# Side-chain swaps in a nanobody against an Acinetobacter Sel1 repeat family protein

Target, a Sel1 repeat family protein from Acinetobacter: MAFAINDLDTGLKAYYQKNYKVAFDSFEKSAKAGYSFSQNEYGLLFAEGLGVEQDYYKAYAWISVAAETENDQAIKNLKNFTQIFNIQEMKKAKELANQYKTLYLK

Starting nanobody, numbered sequentially along the chain: QVQLQESGGGLVQAGGSLRLSCAASGNVDSIRATGWYRQAPGKERELVASISKGGNTDYADSVKGRFTISRDNAKNTVYLQMNSLKPEDTAVYYCAAARNPLFGPGGKLEFRVTYWGQGTQVTVSS

The structures and binding effects described here were computed with a structural model; they are plausible, but none has been tested by experiment.

## CDR2 and CDR3 around Gln83

The first round made two swaps in the starting design: glycine 54 to threonine and leucine 109 to threonine. Gly54, in CDR2, formed a backbone-to-backbone hydrogen bond with the target's Gln83, at the end of a helix. Leu109, in CDR3, packed against the target's Gln83 and Ile84. It seems that this pair, when placed in the starting design, was strongly unfavorable to predicted binding, so the starting design remained the current lead. The model could not settle on a reliable placement for either threonine. One likely factor is that threonine offers less greasy surface than leucine beside Ile84, but the pair does not show which swap did the harm.

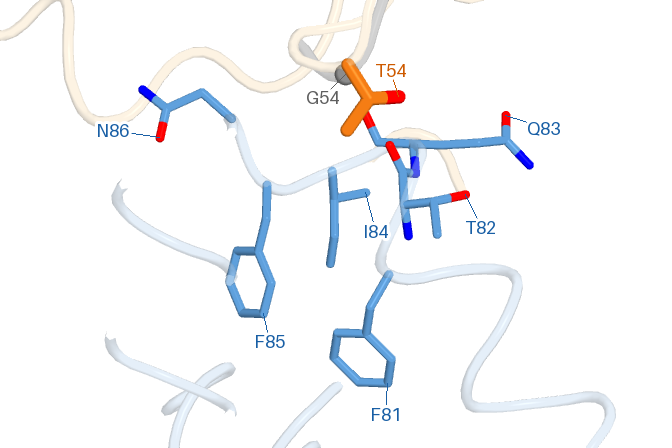
Glycine 54 to threonine near the target's Gln83 and Ile84, laid onto the earlier design's pose, with the old residue in gray, the new side chain in orange and the target in blue. These views use one predicted model apiece and draw its polar contacts as dashes; some don't hold up in repeat predictions, and the text doesn't count them.

The second round combined lysine 53 to tryptophan with proline 101 to valine. In CDR2, Lys53 shared a backbone-to-backbone hydrogen bond with the target's Gln83, packed on Ile84 and Glu89, and formed a salt bridge with Glu89. In CDR3, the backbone of Pro101 hydrogen-bonded to the target's Tyr56. The double variant was annotated, on prediction alone, as severely affinity-lowering, and the lead was unchanged. Neither new residue was placed with confidence. Tryptophan carries no charge to pair with Glu89, which probably counted against it; the part played by valine 101 could not be separated.

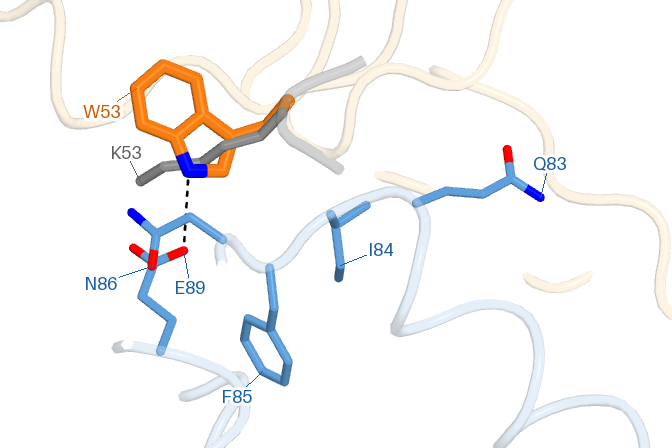
Lysine 53 to tryptophan, with the target's Gln83, Ile84 and Glu89.

Next came asparagine 56 to threonine together with glycine 107 to glutamine. Asn56, in CDR2, packed on the target's Gln83, while the backbone of Gly107, in CDR3, hydrogen-bonded to the target's Asn80, one helical turn earlier. Under this pair, predicted binding to the target was worse, and neither swap was kept. The model gave no dependable position for the new side chains. Glutamine is far bulkier than glycine and may have crowded the loop near Asn80, although threonine 56 could also have contributed.

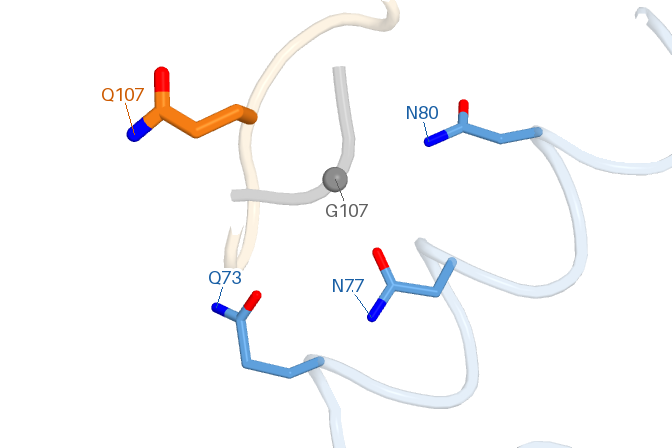
Glycine 107 to glutamine, with the target's Asn77 and Asn80.

The following round paired asparagine 56 to serine with asparagine 100 to arginine. Asn56 again packed on the target's Gln83; Asn100, in CDR3, made only slight contact with the target's Gln54 and Tyr56. If the nanobody underwent both swaps, its complex with the target was expected to form less readily, so both were dropped. Neither residue had a trustworthy new position. The longer, charged arginine may have fitted poorly beside Gln54 and Tyr56, but the round did not isolate it from serine 56.

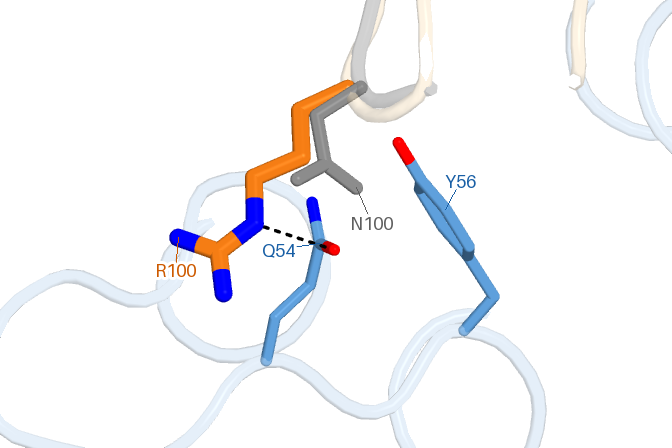
Asparagine 100 to arginine, with the target's Gln54 and Tyr56.

## The Phe103 pocket and the Tyr56 edge

A single swap followed, phenylalanine 103 to histidine. Phe103 reached from CDR3 into a largely greasy patch between target helices, packing on Leu44, Ala47, Asn80, Phe81 and Ile84. It seems that this swap, when placed in the current lead, was strongly unfavorable to predicted binding, and phenylalanine stayed. Histidine's pose was too uncertain to read contacts from. It is smaller and more polar than phenylalanine, a probable handicap among Leu44, Phe81 and Ile84.

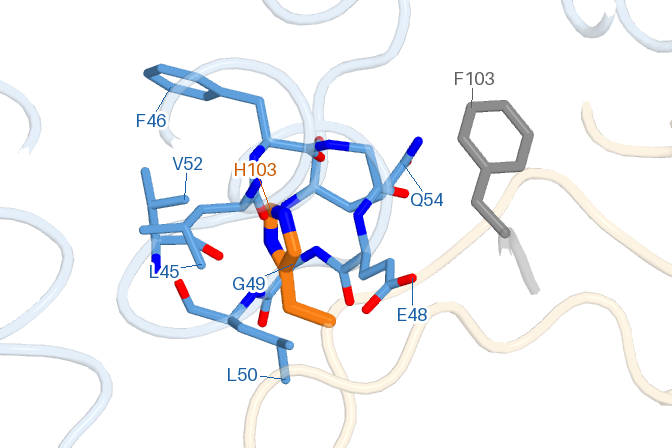
Phenylalanine 103 to histidine, laid onto the earlier design's pose, with the target's Ala47 and neighboring residues.

The next round joined asparagine 56 to serine with proline 101 to alanine. Asn56 packed on the target's Gln83, and Pro101 offered its backbone to the target's Tyr56. The double variant was annotated, as a prediction, as strongly affinity-enhancing, and it became the current lead, carrying Ser56 and Ala101 forward. Ser56 still packed on Gln83 and the backbone of Ala101 still hydrogen-bonded to Tyr56. Elsewhere, Phe103 gained packing on the target's Asn77, while Lys53 lost its packing on Ile84. These modest shifts do not explain so large a gain, nor do they divide it between the two swaps.

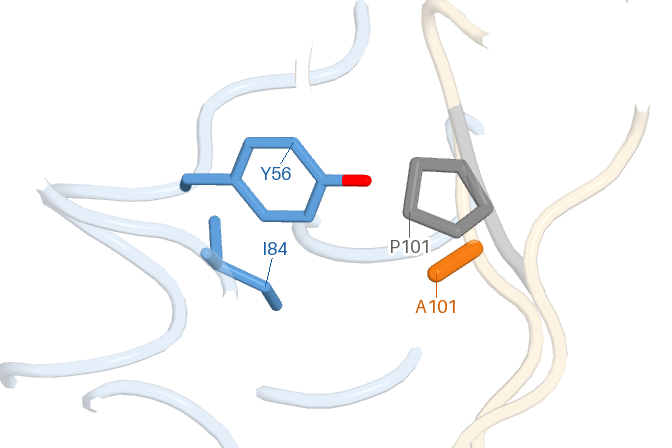
Proline 101 to alanine, with the target's Tyr56 and Ile84.

## Leu109 and the polar contacts of CDR1 and CDR2

Leucine 109 to isoleucine was then tried alone. In the new lead, Leu109 packed on the target's Asn80, Gln83 and Ile84. Under this swap, predicted binding to the target was essentially unaffected, and the lead kept its leucine. Ile109 still packed on Asn80 and Ile84 but no longer on Gln83, and Phe103 lost its packing on Asn80. The two side chains are equally greasy and similar in size, which may be why the exchange cost so little.

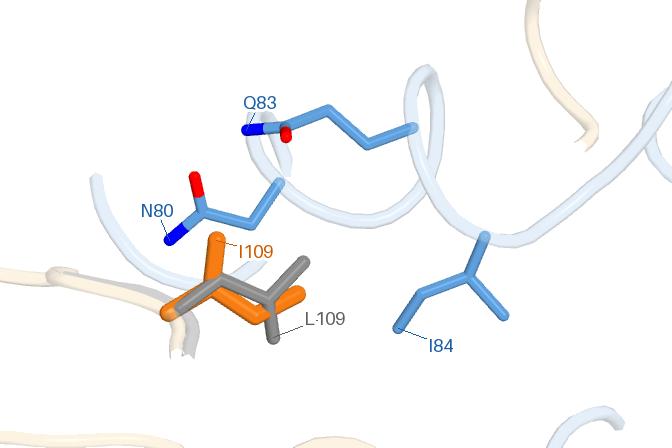
Leucine 109 to isoleucine, with the target's Asn80, Gln83 and Ile84.

Serine 52 to threonine was next combined with phenylalanine 111 to histidine. The side chain of Ser52, in CDR2, hydrogen-bonded to the backbone of the target's Gln83 and also packed on that residue. Phe111, in CDR3, only grazed Gln83. If the nanobody underwent this pair of swaps, its complex with the target was predicted to form far less readily, and the lead stood. No reliable contacts could be assigned to either new residue. Threonine keeps serine's hydroxyl but adds bulk, which may have hindered a close fit; the histidine may equally have been at fault.

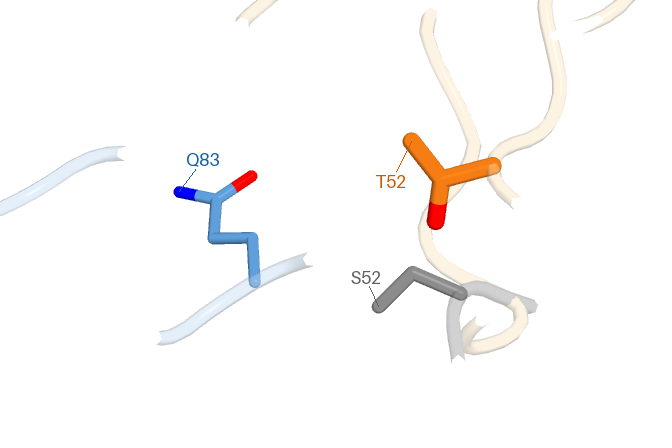
Serine 52 to threonine, with the target's Gln83.

Another double swap changed arginine 32 to glycine and glycine 107 to valine. Arg32, in CDR1, packed on the target's Tyr56 and Ile84, hydrogen-bonded through its side chain to the backbone of Ile84, and formed a salt bridge with Glu89. Gly107 made its backbone hydrogen bond to Asn80. It seems that these swaps, when placed in the current lead, were strongly unfavorable to predicted binding, and they were not carried forward. The model was unsure of both new positions. Glycine has no side chain with which to replace any of arginine's contacts, a likely source of much of the loss, though valine 107 was not tested separately.

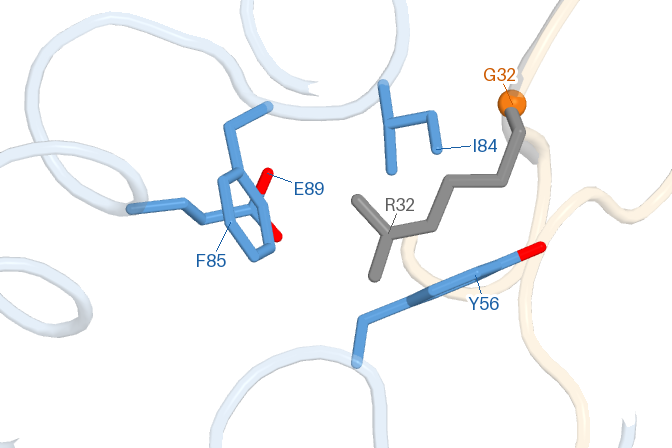
Arginine 32 to glycine, laid onto the earlier design's pose, with the target's Tyr56, Ile84 and Glu89.

Lysine 53 to serine was tried by itself. In the current lead, Lys53 kept its backbone-to-backbone hydrogen bond with the target's Gln83, packed on Asn86 and Glu89, and held its salt bridge with Glu89. The variant was annotated, again as a prediction, as severely affinity-lowering, so lysine remained. Ser53 had no confident placement. Being short and neutral, serine cannot form a salt bridge with Glu89, which probably accounts for at least part of the loss.

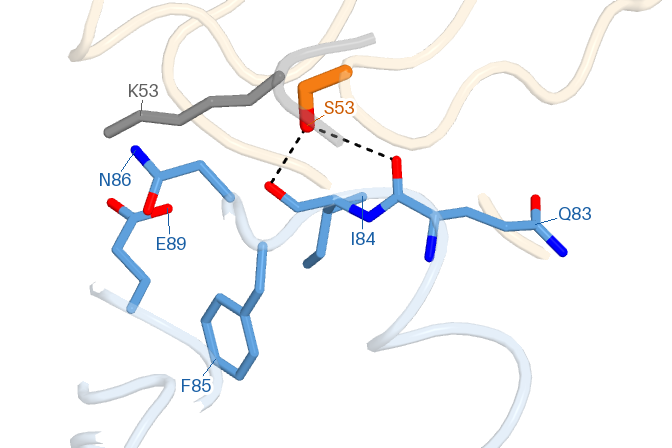
Lysine 53 to serine, with the target's Gln83, Asn86 and Glu89.

The next pair was arginine 32 to lysine and serine 52 to threonine. Arg32 had its packing on the target's Tyr56 and Ile84, its hydrogen bond to the backbone of Ile84 and its salt bridge with Glu89; Ser52 had its side-chain hydrogen bond to the backbone of Gln83. Under both swaps, predicted binding to the target was far worse, and the lead was retained. Neither replacement settled into a clear pose. Lysine preserves the positive charge but has a different polar head, so charge alone may not have been enough; threonine 52 remained a second suspect.

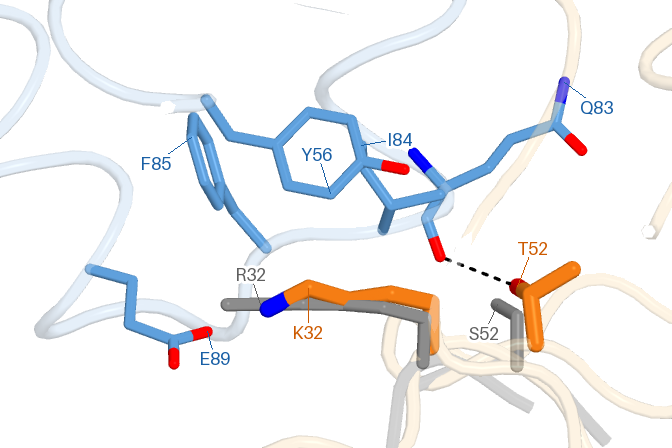
Arginine 32 to lysine and serine 52 to threonine, with the target's Tyr56, Gln83, Ile84 and Glu89.

## CDR3 from Ile109 to position 113, and Arg32

Leucine 109 to isoleucine returned, now with valine 113 to tyrosine. Leu109 packed on the target's Asn80, Gln83 and Ile84, whereas Val113, late in CDR3, had no steady contact with the target. If the nanobody underwent both swaps, its complex with the target was expected to form more readily, and the pair entered the lead. Ile109 packed on Asn80 and Ile84, Phe103 lost its packing on Asn80, and Tyr113 made no steady contact either. Since isoleucine alone had changed little, the gain appeared to depend on tyrosine 113, but the contacts do not show how.

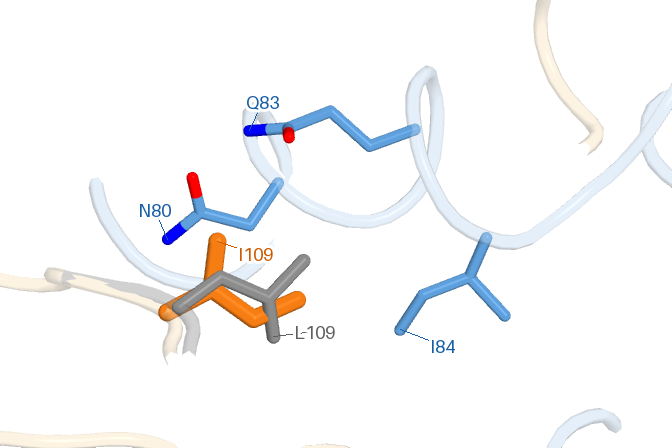
Leucine 109 to isoleucine, with the target's Asn80, Gln83 and Ile84.

Arginine 32 to lysine was then made alone. Arg32 still packed on the target's Tyr56 and Ile84, hydrogen-bonded to the backbone of Ile84 and paired with Glu89. It seems that this swap, when placed in the current lead, was strongly unfavorable to predicted binding, and arginine was kept. Here the new contacts were readable: Lys32 packed on Tyr56 and Ile84 but lost both the hydrogen bond and the salt bridge. Lys53 gained packing on Ile84; Phe103 exchanged packing on Asn77 for Asn80; Ile109 lost its packing on Ile84. The lost polar contacts are the likeliest reason for the drop.

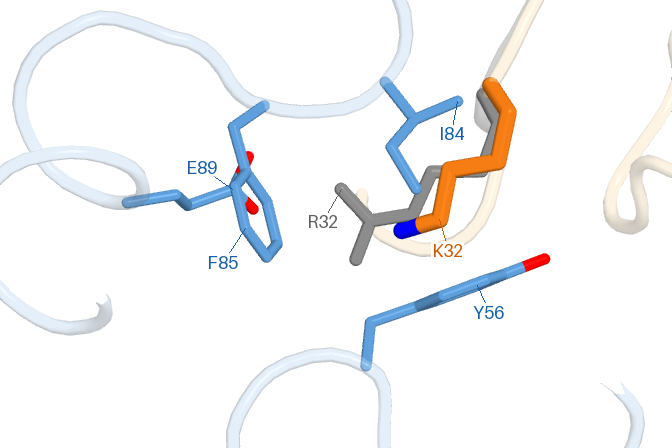
Arginine 32 to lysine, with the target's Tyr56, Ile84 and Glu89.

Arginine 32 to glutamine was next paired with alanine 101 to leucine. Arg32 made the contacts just described for the lead, and the backbone of Ala101 hydrogen-bonded to the target's Tyr56. The double variant was annotated, by prediction, as severely affinity-lowering, and neither swap survived. Both new side chains lacked a dependable pose. Glutamine is neutral and so cannot form the salt bridge with Glu89, a probable cost, while the effect of leucine 101 stayed hidden within the pair.

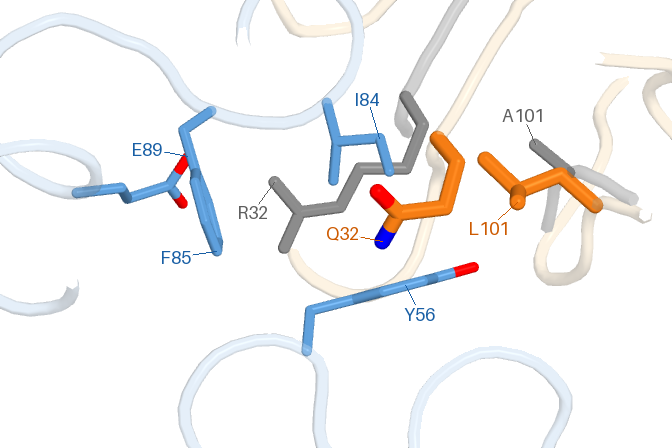
Arginine 32 to glutamine and alanine 101 to leucine, with the target's Tyr56, Ile84 and Glu89.

## The glycines, Lys53 and position 101

Glycine 54 to tyrosine and glycine 107 to alanine were introduced together. Gly54 made its backbone-to-backbone hydrogen bond with the target's Gln83, and Gly107 its backbone hydrogen bond to Asn80. Under this pair, predicted binding to the target was far worse, leaving the lead as it was. The model placed neither residue convincingly. Tyrosine puts a large ring where glycine had no side chain, so crowding near Gln83 is a reasonable suspicion, but alanine 107 was not ruled out.

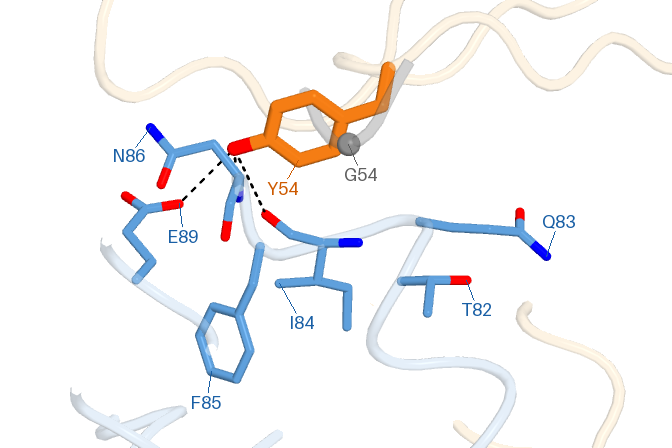
Glycine 54 to tyrosine, with the target's Thr82, Gln83 and Ile84.

Lysine 53 to arginine was combined with lysine 108 to histidine. Lys53 packed on the target's Asn86 and Glu89 and formed its salt bridge with Glu89; Lys108, in CDR3, made only marginal contact with Asn80. If the nanobody underwent both swaps, its complex with the target was predicted to form about as readily, and the lead was left alone. Arg53 kept the salt bridge and the packing on Glu89, lost the packing on Asn86, and showed a backbone-to-backbone hydrogen bond with Gln83. His108 stayed marginal. Arginine's retained positive charge probably explains why position 53 tolerated it.

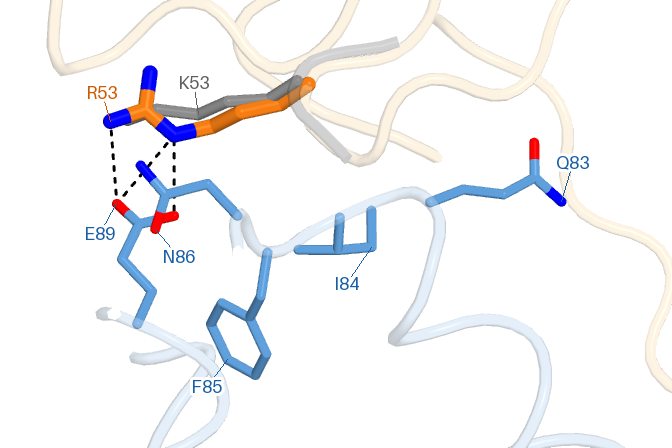
Lysine 53 to arginine, with the target's Gln83, Asn86 and Glu89.

Alanine 101 to tyrosine came next, on its own. The backbone of Ala101 hydrogen-bonded to the target's Tyr56. It seems that this swap, when placed in the current lead, was strongly unfavorable to predicted binding, so alanine stayed. Tyr101 could not be positioned with confidence. Its bulk was probably too great for the space beside Tyr56 and Ile84.

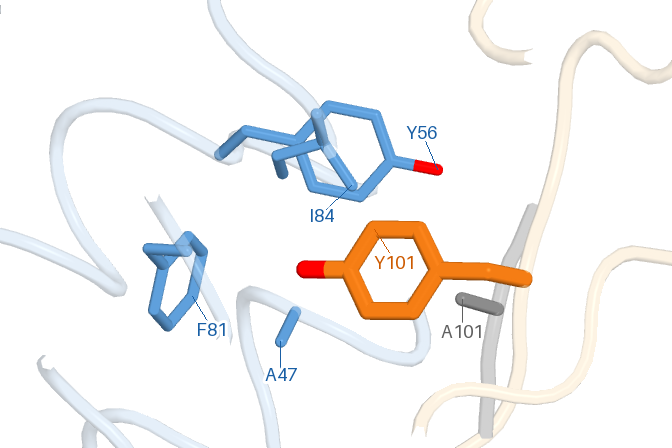
Alanine 101 to tyrosine, with the target's Tyr56 and Ile84.

Glycine 54 to serine tested a much smaller side chain at the CDR2 glycine, which still held its backbone-to-backbone hydrogen bond with the target's Gln83. The variant was annotated, as a prediction, as affinity-lowering, and glycine was retained. Ser54 packed on Gln83 and its side chain hydrogen-bonded to the backbone of Thr82, but the original backbone pairing was gone. Ser56 also lost its packing on Gln83, while Phe103 gained packing on Asn80. The new hydrogen bond apparently did not make up for these losses.

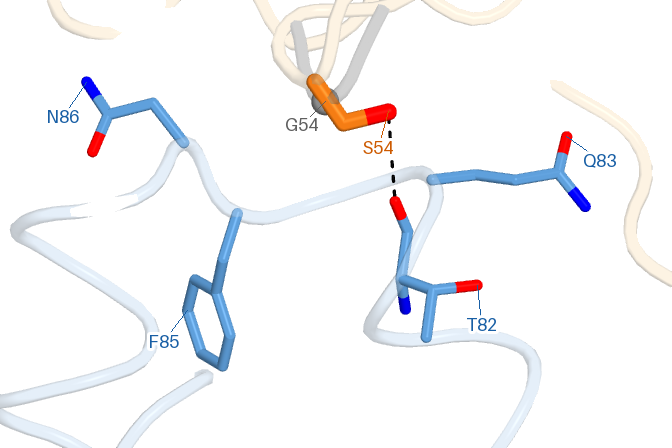
Glycine 54 to serine, with the target's Thr82 and Gln83.

Alanine 101 to valine was also made alone, starting from the same backbone hydrogen bond to the target's Tyr56. Under this swap, predicted binding to the target was better, and valine 101 joined the lead. Val101 kept the hydrogen bond and added packing on Ile84. Nearby, the backbone of Arg99 gained a hydrogen bond to Tyr56, and Ile109 gained packing on Gln83. Valine's slightly larger greasy side chain probably suited Ile84 without the bulk of tyrosine.

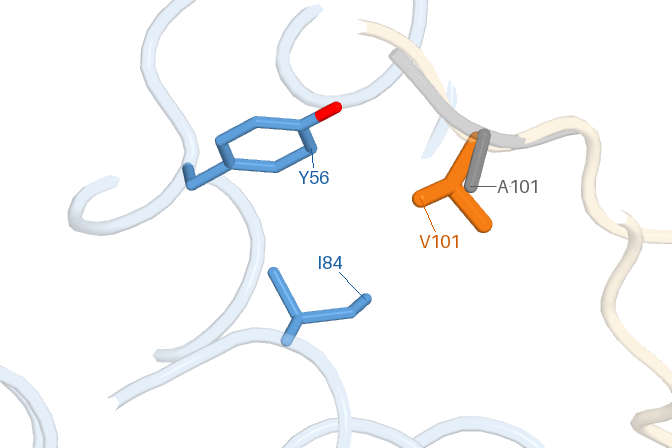
Alanine 101 to valine, with the target's Tyr56 and Ile84.

That lead was the overall best, predicted to bind far better than the starting design. It differs from the start by serine 56, valine 101, isoleucine 109 and tyrosine 113.

Best design: QVQLQESGGGLVQAGGSLRLSCAASGNVDSIRATGWYRQAPGKERELVASISKGGSTDYADSVKGRFTISRDNAKNTVYLQMNSLKPEDTAVYYCAAARNVLFGPGGKIEFRYTYWGQGTQVTVSS

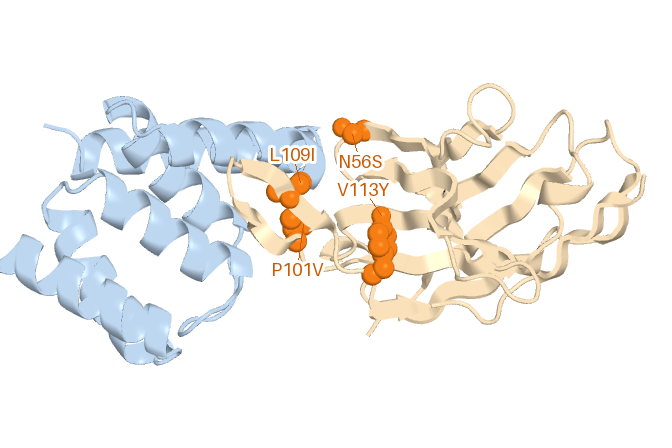
The whole complex, with the target in pale blue, the nanobody in pale orange, and the side chains that differ from the start shown as orange spheres.

## What this target wants from a binder

The predictions favor a binder that combines a greasy CDR3 with precise polar contacts from CDR1 and CDR2. Position 103 wants a large aromatic, greasy side chain for the patch formed by the target's Leu44, Ala47, Phe81 and Ile84; histidine was a poor substitute. Position 109 suits leucine or isoleucine against Ile84, while threonine fared badly only alongside another swap.

Position 32 wants arginine specifically. Lysine kept the charge and the packing but lost the polar contacts with Ile84 and Glu89, and predicted binding fell sharply. Position 53 needs a positive charge facing Glu89: lysine served well, arginine appeared tolerable, and serine did not.

Position 54 is best left as glycine, since even serine lowered predicted binding. Glycine 107 and serine 52 are also safer unchanged, though their replacements were only ever tested with other swaps. At position 101, a small greasy residue is favored: valine improved on alanine, whereas tyrosine was too much. Serine at 56 and tyrosine at 113 belong to the best design, but serine's own share was never isolated, and tyrosine's apparent benefit has no explanation in the contacts.

The main things to avoid are bulk at the tight loop positions, polar replacements in the greasy patch, and the loss of positive charge opposite Glu89.